User: The target is a C-type lectin domain-containing protein from Panagrolaimus.

Target sequence: MALQSKPCPPSWKYYNVTGFCYAVFHDMNWADAEKKCIQEGSHLASIHSEKEGSFVAELAKPFSSTYHHWPSQPFIGLFSIDNGTTWQWTDKTPMDYIRWNIDEPSLSNHEYCGQIWSSEDHFSVKTGQFNNFSCDRVLKSFLCKKLSSLNH

Starting minibinder: QSHSPQFSPSQLQDLLNFFKELLPQIEEEMKKEEASSSSSSNDDDSGDDRHDRDRKRNSSSAAASLLRLILALLQALEEELEEAQAEESQ

In silico complex, binder last:
């Protein structure tokens, strides 16, 4: 038996409140981001509480900017196939927590993939709020999430 | 990633089924979007077809982009499943 295994692989950050591991990757559109997460044995991150949202936002914060606004904020596993009427997580977990930014989702924007504000509060937008965004845009970062080895 | 796939073949099959089941719904939404655009585009006699086509294509393009992205995910999942199955047969 190996010595005490770490809860997460190298470069992944453990969050004991959720029992998951999280990592930030870069420079992909939404589908390529999910593909990358799957190759890592993970999914684009689902968010199920304010604490989880704050934790992942802190991880992505070094790569995010209030100046560049939403285009500099990370993708998460949120998506819609019905023009924003209903939303789902790529990891198939329940849609039991939602924290849209004010007036989101915008149903006329043709933006069906989700991202999370990972900068400090800025005017009316708060850290951890969701936005709908173009699935085709290449974003600076995205968040992957997988179960830790401690949470079989 | 140089190690074995992190998901089992049965887990990968479940993910494949999940995304495959979305395809008919996406196609239905594309039909709704196309019908809505058609009904609202009467009396366009400006002579500038590029703007009208671009506006219509952007609307269909957004729905078509989601379909294309889901198909790319399905392809990636099929490749992961094949790799996981090949390892089992060794």
């Amino acid at each position: 038996m190996a010595l005490q295994s770490k809860p997460c692989p190298p470069s992944w950050k453990y969050y004991n409140v959720t029992g998951f591991c999280y990592a930030v990757f870069h420079d992909m559109n939404w589908a390529d981001a999910e593909k990358k997460c799957i190759q890592e044995g993970s999914h684009l991150a689902s968010i199920h509480s304010e604490k989880e949202g704050s934790f992942v936002a802190e991880l992505a914060k070094p790569f995010s900017s209030t100046y560049h606004h939403w285009p500099s904020q990370p993708f998460i596993g949120l998506f819609s196939i019905d023009n924003g009427t209903t939303w789902q997580w790529t990891d198939k977990t329940p849609m039991d927590y939602i924290r849209w930014n004010i007036d989101e989702p915008s149903l006329s924007n043709h933006e069906y993939c989700g991202q999370i504000w990972s900068s400090e509060d800025h005017f009316s937008v708060k850290t951890g709020q969701f936005n709908n965004f173009s699935c085709d845009r290449v974003l600076k970062s995205f968040l992957c999430k997988k179960l830790s080895s401690l949470n079989h | 990633q140089s190690h074995s796939p992190q998901f089992s073949p049965s887990q990968l099959q479940d993910l494949l089924n999940f995304f495959k089941e979305l395809l008919p719904q996406i196609e239905e939404e594309m039909k709704k979007e196309e019908a809505s655009s058609s009904s609202s585009s009467n009396d366009d006699d400006s002579g500038d077809d590029r703007h009208d086509r671009d506006r219509k294509r952007n609307s269909s393009s957004a729905a078509a982009s989601l379909l294309r992205l889901i198909l790319a995910l399905l392809q990636a999942l099929e490749e992961e499943l094949e790799e996981a199955q090949a390892e089992e047969s060794q």

All structures and binding effects discussed here are predicted by computation, not measured.

What does Phe18Asp do to the binder?

Expert: Phe18, in the binder's first helix, rests against target Phe79 and Lys92. The mutant scores below the starting design, which remains the reference. It has no reliable pose, but a short, charged aspartate is probably a poor substitute for a ring against the target's aromatic side chain.

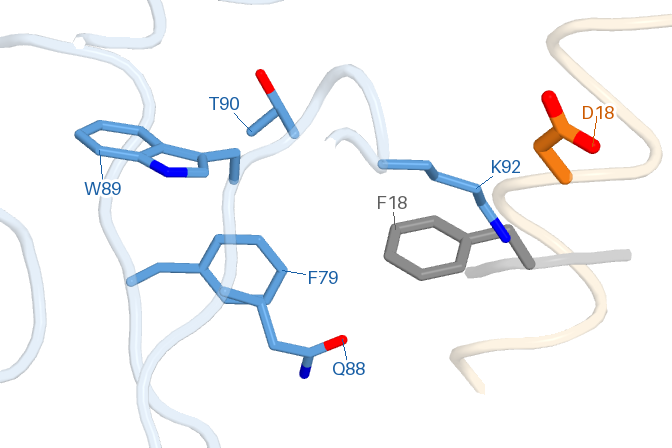
Phe18Asp, with the old side chain in gray, the new one in orange and target residues, including Phe79 and Lys92, in blue. These views use one predicted model apiece and draw its polar contacts as dashes; some don't hold up in repeat predictions, and the text doesn't count them.

User: What about Phe18Gly, Ser65Ile and Leu69Val together?

Expert: Besides Phe18, these alter two second-helix residues: Ser65 grazes target Asp136, and Leu69 lies against target Ala31 and Cys135. The combination is predicted to weaken binding and is dropped. Its placement is uncertain. Shrinking two hydrophobic contact residues may be costly, though the effects cannot be separated.

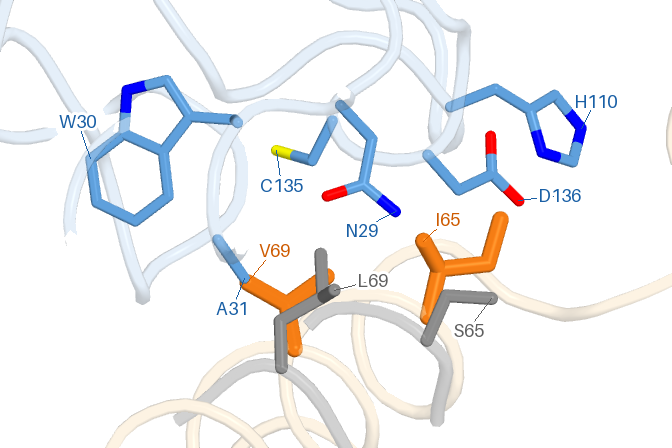
Leu69Val and Ser65Ile near target Ala31, Cys135 and Asp136.

User: How does Leu66Met fare?

Expert: Leu66, in the second helix, contacts target Ile81. The mutant scores far above the reference and replaces it. Met66 still touches Ile81, while binder Phe18 loses its contact with target Phe79. Flexible, unbranched methionine may fit the space more comfortably, but the contacts alone do not explain so large a gain.

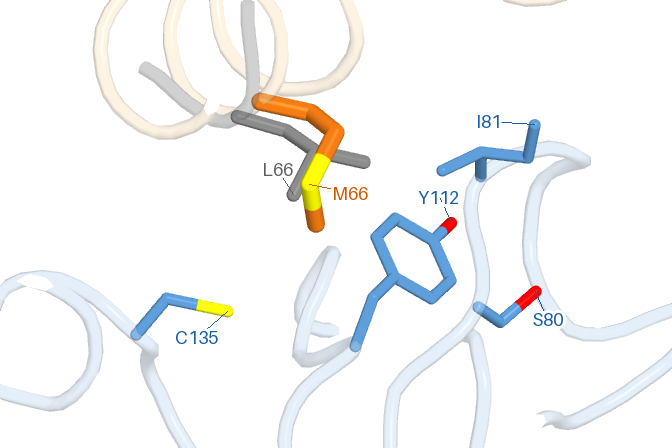
Leu66Met with target Ser80, Ile81, Tyr112 and Cys135.

User: With Met66 in place, what do Phe7Val, Leu12Phe and Glu79Arg do?

Expert: Phe7, in the binder's opening loop, covers target Gly41, Ser42 and His43. Leu12 and Glu79, in the first and second helices, make no lasting target contact. These changes are expected to hurt badly and are discarded. No dependable pose emerges. Losing the ring at position 7 is a plausible cause, although it is not tested alone.

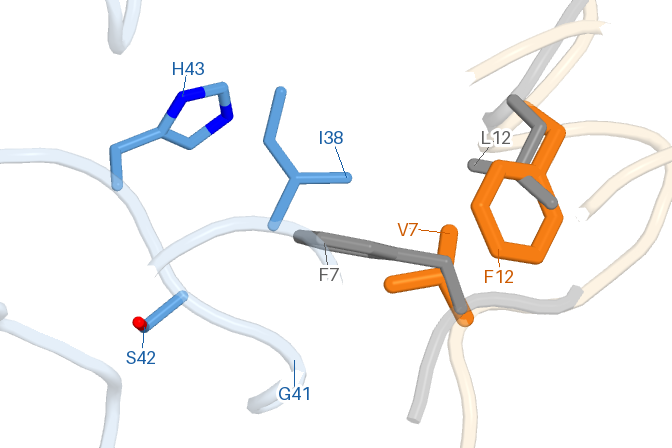
Phe7Val and Leu12Phe with target Ile38, Gly41, Ser42 and His43.

User: And Phe18Glu, Leu73Asn and Glu79Asp?

Expert: Binder Phe18 now leans on target Lys92, second-helix Leu73 meets target Glu34, and binder Glu79 has no steady partner. This mutant greatly underperforms in silico, so the reference stands. Its contacts cannot be assigned with confidence. Making two hydrophobic contact residues polar probably removes useful packing, even though glutamate could in principle pair with the lysine.

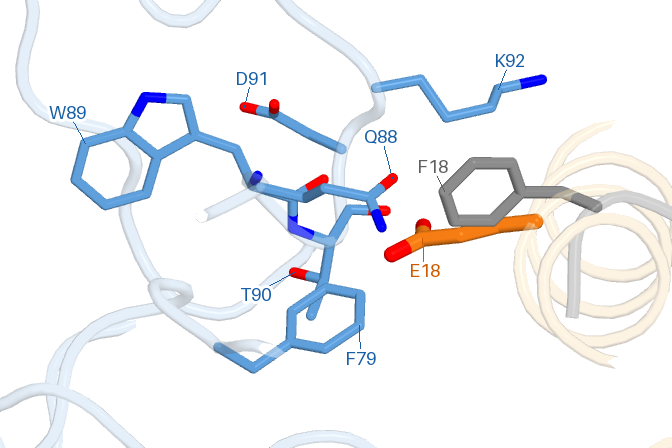
Phe18Glu laid onto the earlier design's pose, near target Phe79, Thr90 and Lys92.

User: What happens with Phe7Arg, Glu33Arg and Ala62Val?

Expert: Phe7 lies along target Gly41 to His43, first-helix Glu33 brushes target Asn83, and second-helix Ala62 sits against target His110 and Tyr112. Binding is predicted to weaken sharply, and nothing is kept. Without a trustworthy pose, the cause is open: arginine may replace the ring poorly, or valine may crowd alanine's site.

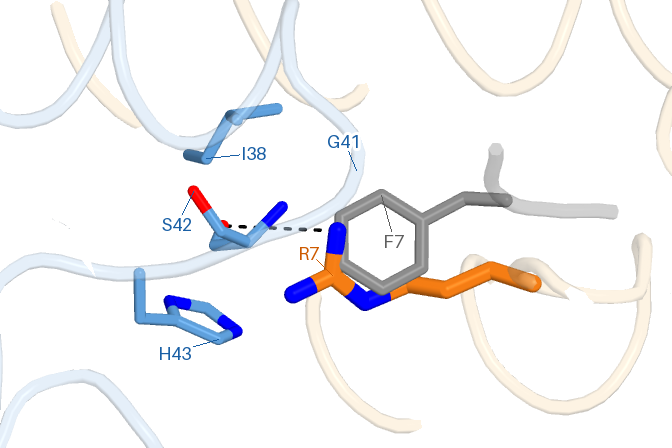
Phe7Arg beside target Ile38, Gly41, Ser42 and His43.

User: What does Phe19Asp do?

Expert: Phe19, in the first helix, touches target Thr90. The mutant scores about level with the reference and is not adopted. Asp19 forms a salt bridge with target Lys92, and the binder shifts. Its Leu69 and Leu73 reach target Trp30 and its Ile70 reaches target Ile81, while its Glu29 and Ser65 lose hydrogen bonds to target Asn83 and Asp136, respectively. The gains and losses seem to cancel.

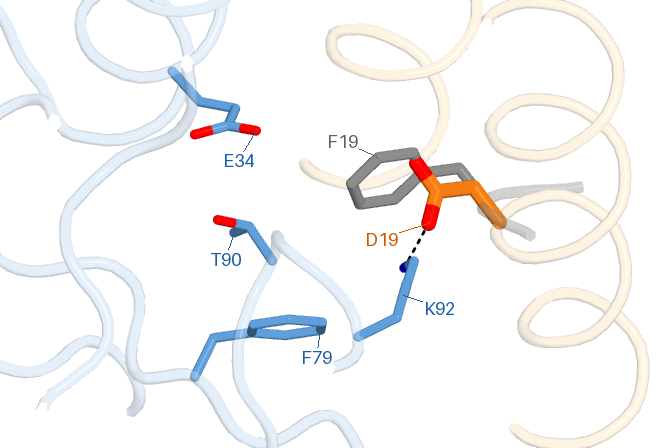
Phe19Asp with target Glu34, Phe79, Thr90 and Lys92.

User: How about Phe18Leu?

Expert: This replaces the ring against target Lys92 with a branched hydrophobic side chain. The mutant scores far below the reference, so Phe18 stays. It cannot be placed reliably. Since both leucine and aspartate fall short as single changes, the site probably favors phenylalanine's size and flat shape, beyond hydrophobicity alone.

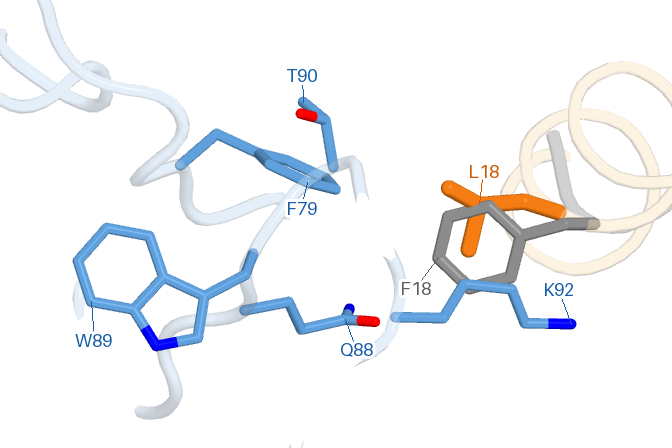
Phe18Leu near target Phe79, Gln88 and Lys92.

User: What comes of Gln6Ile, Ala62Arg and Met66Phe?

Expert: The binder's loop residue Gln6 contacts target Gly41, Ala62 meets target His110 and Tyr112, and Met66 meets target Ile81. The set is expected to hurt severely and is left behind. No clear binding arrangement results. Bulkier side chains at 62 and 66 may push the second helix away, but no single change can be blamed.

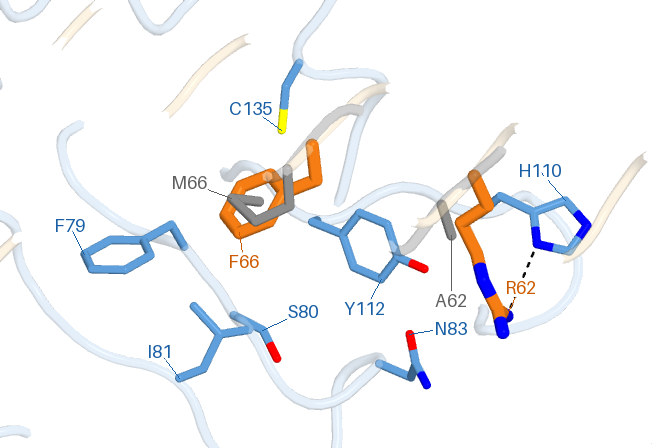
Met66Phe and Ala62Arg near target Ile81, His110 and Tyr112.

User: And Leu77Phe?

Expert: Leu77, in the second helix, rests on target Ile38. This mutant underperforms the reference in silico, so leucine is retained. Phe77 touches the same residue, leaving no obvious explanation in the contacts. A rigid ring may simply fit less well against the branched isoleucine.

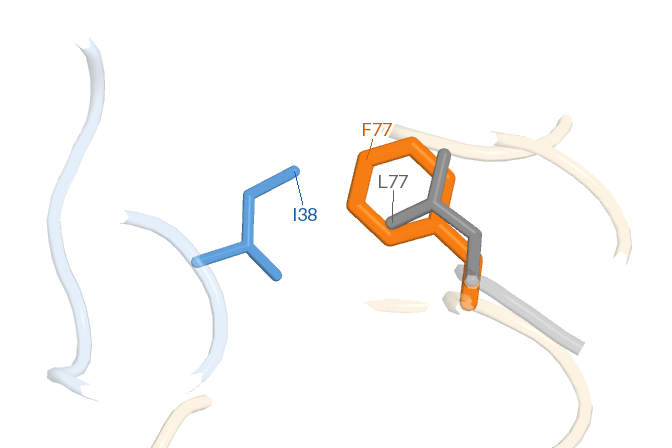
Leu77Phe beside target Ile38.

User: What is the effect of Glu29Gln?

Expert: Glu29, in the first helix, lies against target Asp82 and hydrogen-bonds to target Asn83. The change is predicted to strengthen binding and joins Met66 in the reference. Gln29 contacts both residues, and binder Glu33 now supplies a hydrogen bond to Asn83. Removing a negative charge beside Asp82 likely eases repulsion while preserving side-chain shape.

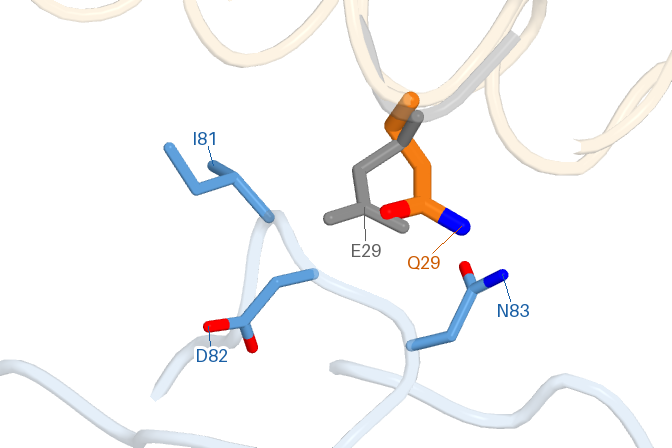
Glu29Gln with target Ile81, Asp82 and Asn83.

User: How do Asp14Gln, Ile26Val and Gln29Tyr fare?

Expert: All are in the first helix: Asp14 skims target Lys92, Ile26 contacts target Ile81, and Gln29 meets target Asp82 and Asn83. The mutant scores far below the reference and is set aside. Its pose is unresolved. Valine may cover Ile81 less well, or tyrosine may be too bulky for this target loop.

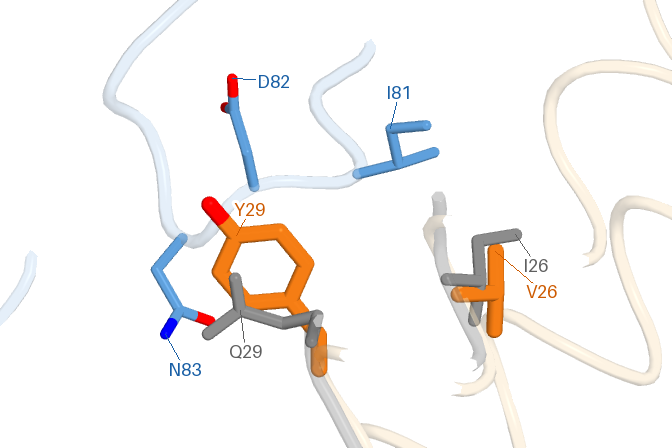
Gln29Tyr and Ile26Val near target Ile81, Asp82 and Asn83.

User: What about Gln29Asn, Ser59Thr and Glu80Gln?

Expert: Gln29 sits against target Asp82 and Asn83. In the second helix, Ser59 lightly touches target His110, and Glu80 just reaches target Ile38 and Gln39. Predicted binding is essentially unchanged, and the reference stays. Asn29 and Gln80 hydrogen-bond to the target backbone at Ile81 and Ile38, respectively, and binder Arg68 gains a salt bridge with target Asp136. Thr59 has no stable contact. The new polar bonds may only repay the cost of displacing water.

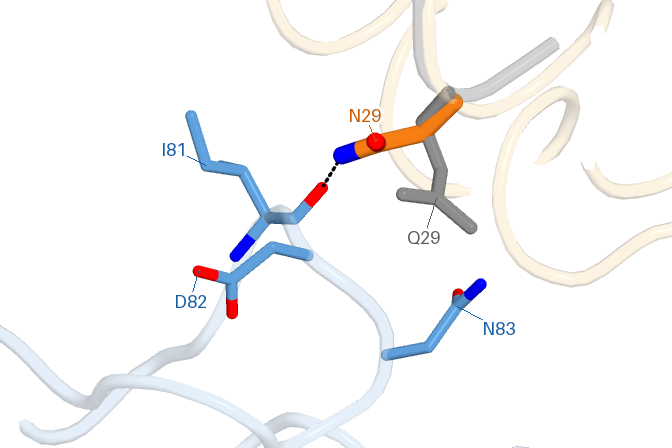
Gln29Asn beside target Ile81, Asp82 and Asn83.

User: What does Leu22Asn do?

Expert: Leu22, in the first helix, spans target Phe79 and Ile81. Replacing it is predicted to weaken binding greatly, so leucine remains. The mutant has no convincing pose. An amide probably suits this spot poorly because neither hydrophobic target side chain offers it a good hydrogen-bond partner.

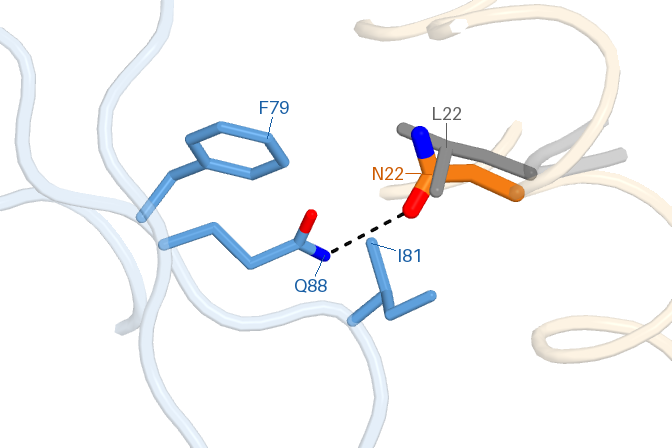
Leu22Asn with target Phe79, Ile81 and Gln88.

User: And Pro5Asp, Ala63Leu and Glu80Gln?

Expert: Pro5 in the opening loop and Ala63 in the second helix lack steady target contacts, while Glu80 grazes target Ile38 and Gln39. This mutant outperforms the reference in silico, and all three changes carry forward. In a shifted pose, Leu63 meets target Tyr112, Gln80 hydrogen-bonds to the backbone of target Ile38, and binder Leu69 gains contact with target Asp136. Asp5 only brushes target Pro9, Glu40, Gly41 and Lys146. Leucine against the tyrosine ring may contribute, but its effect is not isolated.

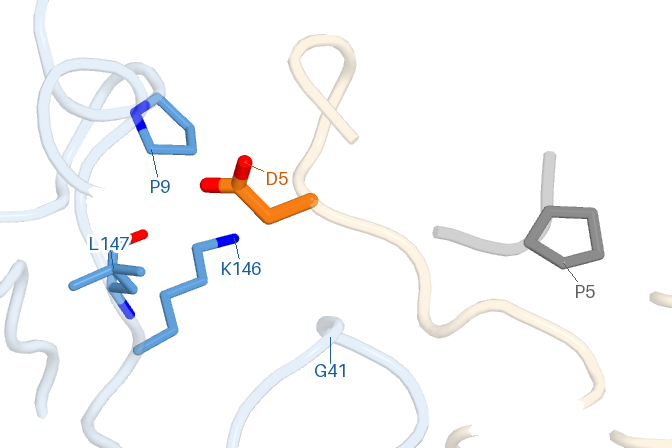
Pro5Asp, with the old binder laid onto the new pose, near target Pro9, Gly41 and Lys146.

User: How does Pro24Ala fare?

Expert: Pro24 sits in the first helix with no persistent target contact. The mutant scores far below the reference, which keeps its proline. Ala24 has no steady partner either, yet binder Phe18, Phe19 and Leu22 lose contact with target Phe79, Thr90 and Ile81, respectively. Proline often bends a helix, and here it may hold those side chains in position.

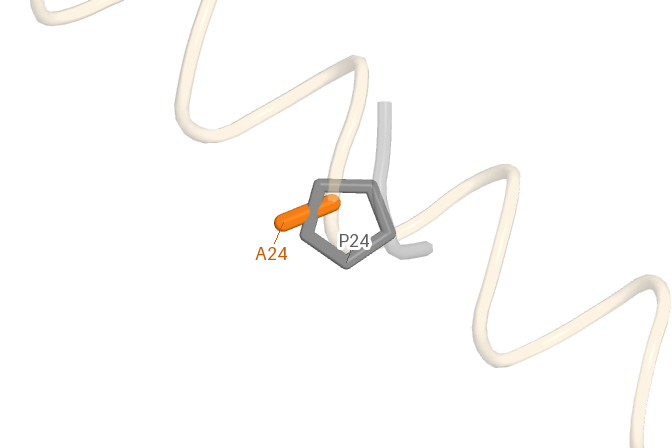
Pro24Ala, with no target residue close enough to be drawn.

User: What happens with Phe7Ile, Arg55Leu and Gln80Leu?

Expert: Phe7 covers target Ile38, Gly41 and Ser42. Arg55, in the loop between the helices, skims target Asp136 and Arg137, and Gln80 bonds to the backbone of target Ile38. The changes are expected to hurt considerably and are not kept. Ile7 retains Ile38 and Gly41 but loses Ser42, Leu55 has no steady partner, and Leu80 trades the hydrogen bond for contact with target Gln39. Binder Leu63 and Leu69 also lose target Tyr112 and Asp136. Several losses probably add up to the large drop.

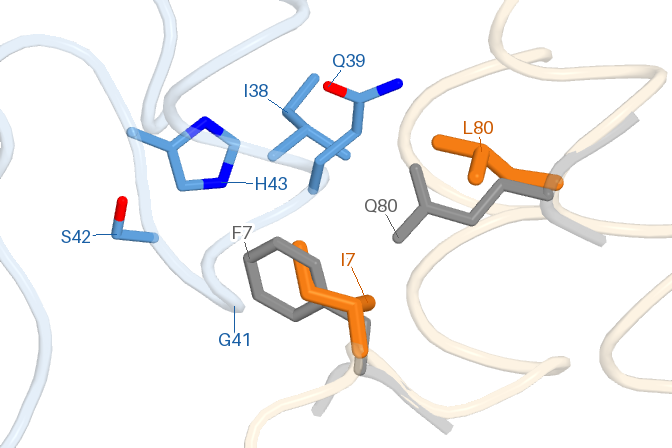
Phe7Ile and Gln80Leu near target Ile38, Gln39, Gly41 and Ser42.

User: Which design comes out best overall?

Expert: The one carrying Pro5Asp, Glu29Gln, Ala63Leu, Leu66Met and Glu80Gln. It scores far above the start, and its interface is confidently predicted.

Final sequence: QSHSDQFSPSQLQDLLNFFKELLPQIEEQMKKEEASSSSSSNDDDSGDDRHDRDRKRNSSSALASMLRLILALLQALEEQLEEAQAEESQ

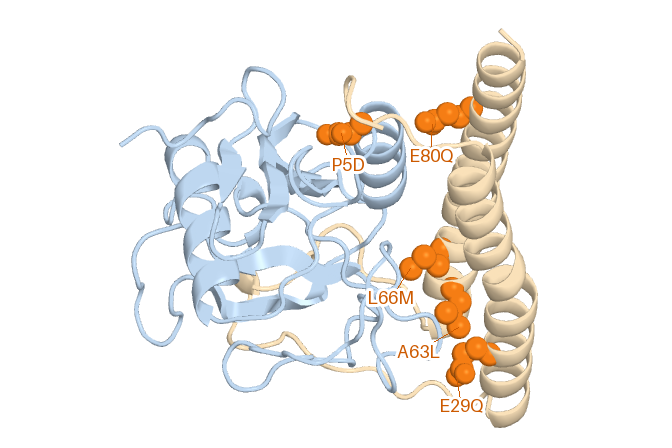
The whole final complex, with the target in pale blue, the binder in pale orange and side chains that differ from the start as orange spheres.

User: What does this target want from a binder?

Expert: The predictions favor hydrophobic cover over target Phe79 and Ile81, supplied by binder Phe18, Leu22 and Ile26, with Pro24 apparently shaping that helix. Beside target Asp82, they prefer neutral glutamine to glutamate at binder position 29.

In the second helix, single changes support methionine at 66, which ends up against target Cys135, and leucine at 77, against target Ile38. Support for binder Phe7 near target Gly41, small Ala62 and hydrophobic Leu63 at target Tyr112, and Gln80 at the backbone of Ile38 comes only from combined changes. The same holds for binder Leu69 and Leu73 along the target helix bearing Ala31 and Glu34. The final model also has salt bridges from binder loop residues Arg50, Asp52 and Arg57 to target Glu104, Arg137 and Asp136, respectively, though no mutant tests them.

The predictions argue against losing the ring at binder position 18, making 22 polar, replacing Pro24 with alanine or putting phenylalanine at 77. Position 19 is more forgiving, accepting an aspartate that pairs with target Lys92.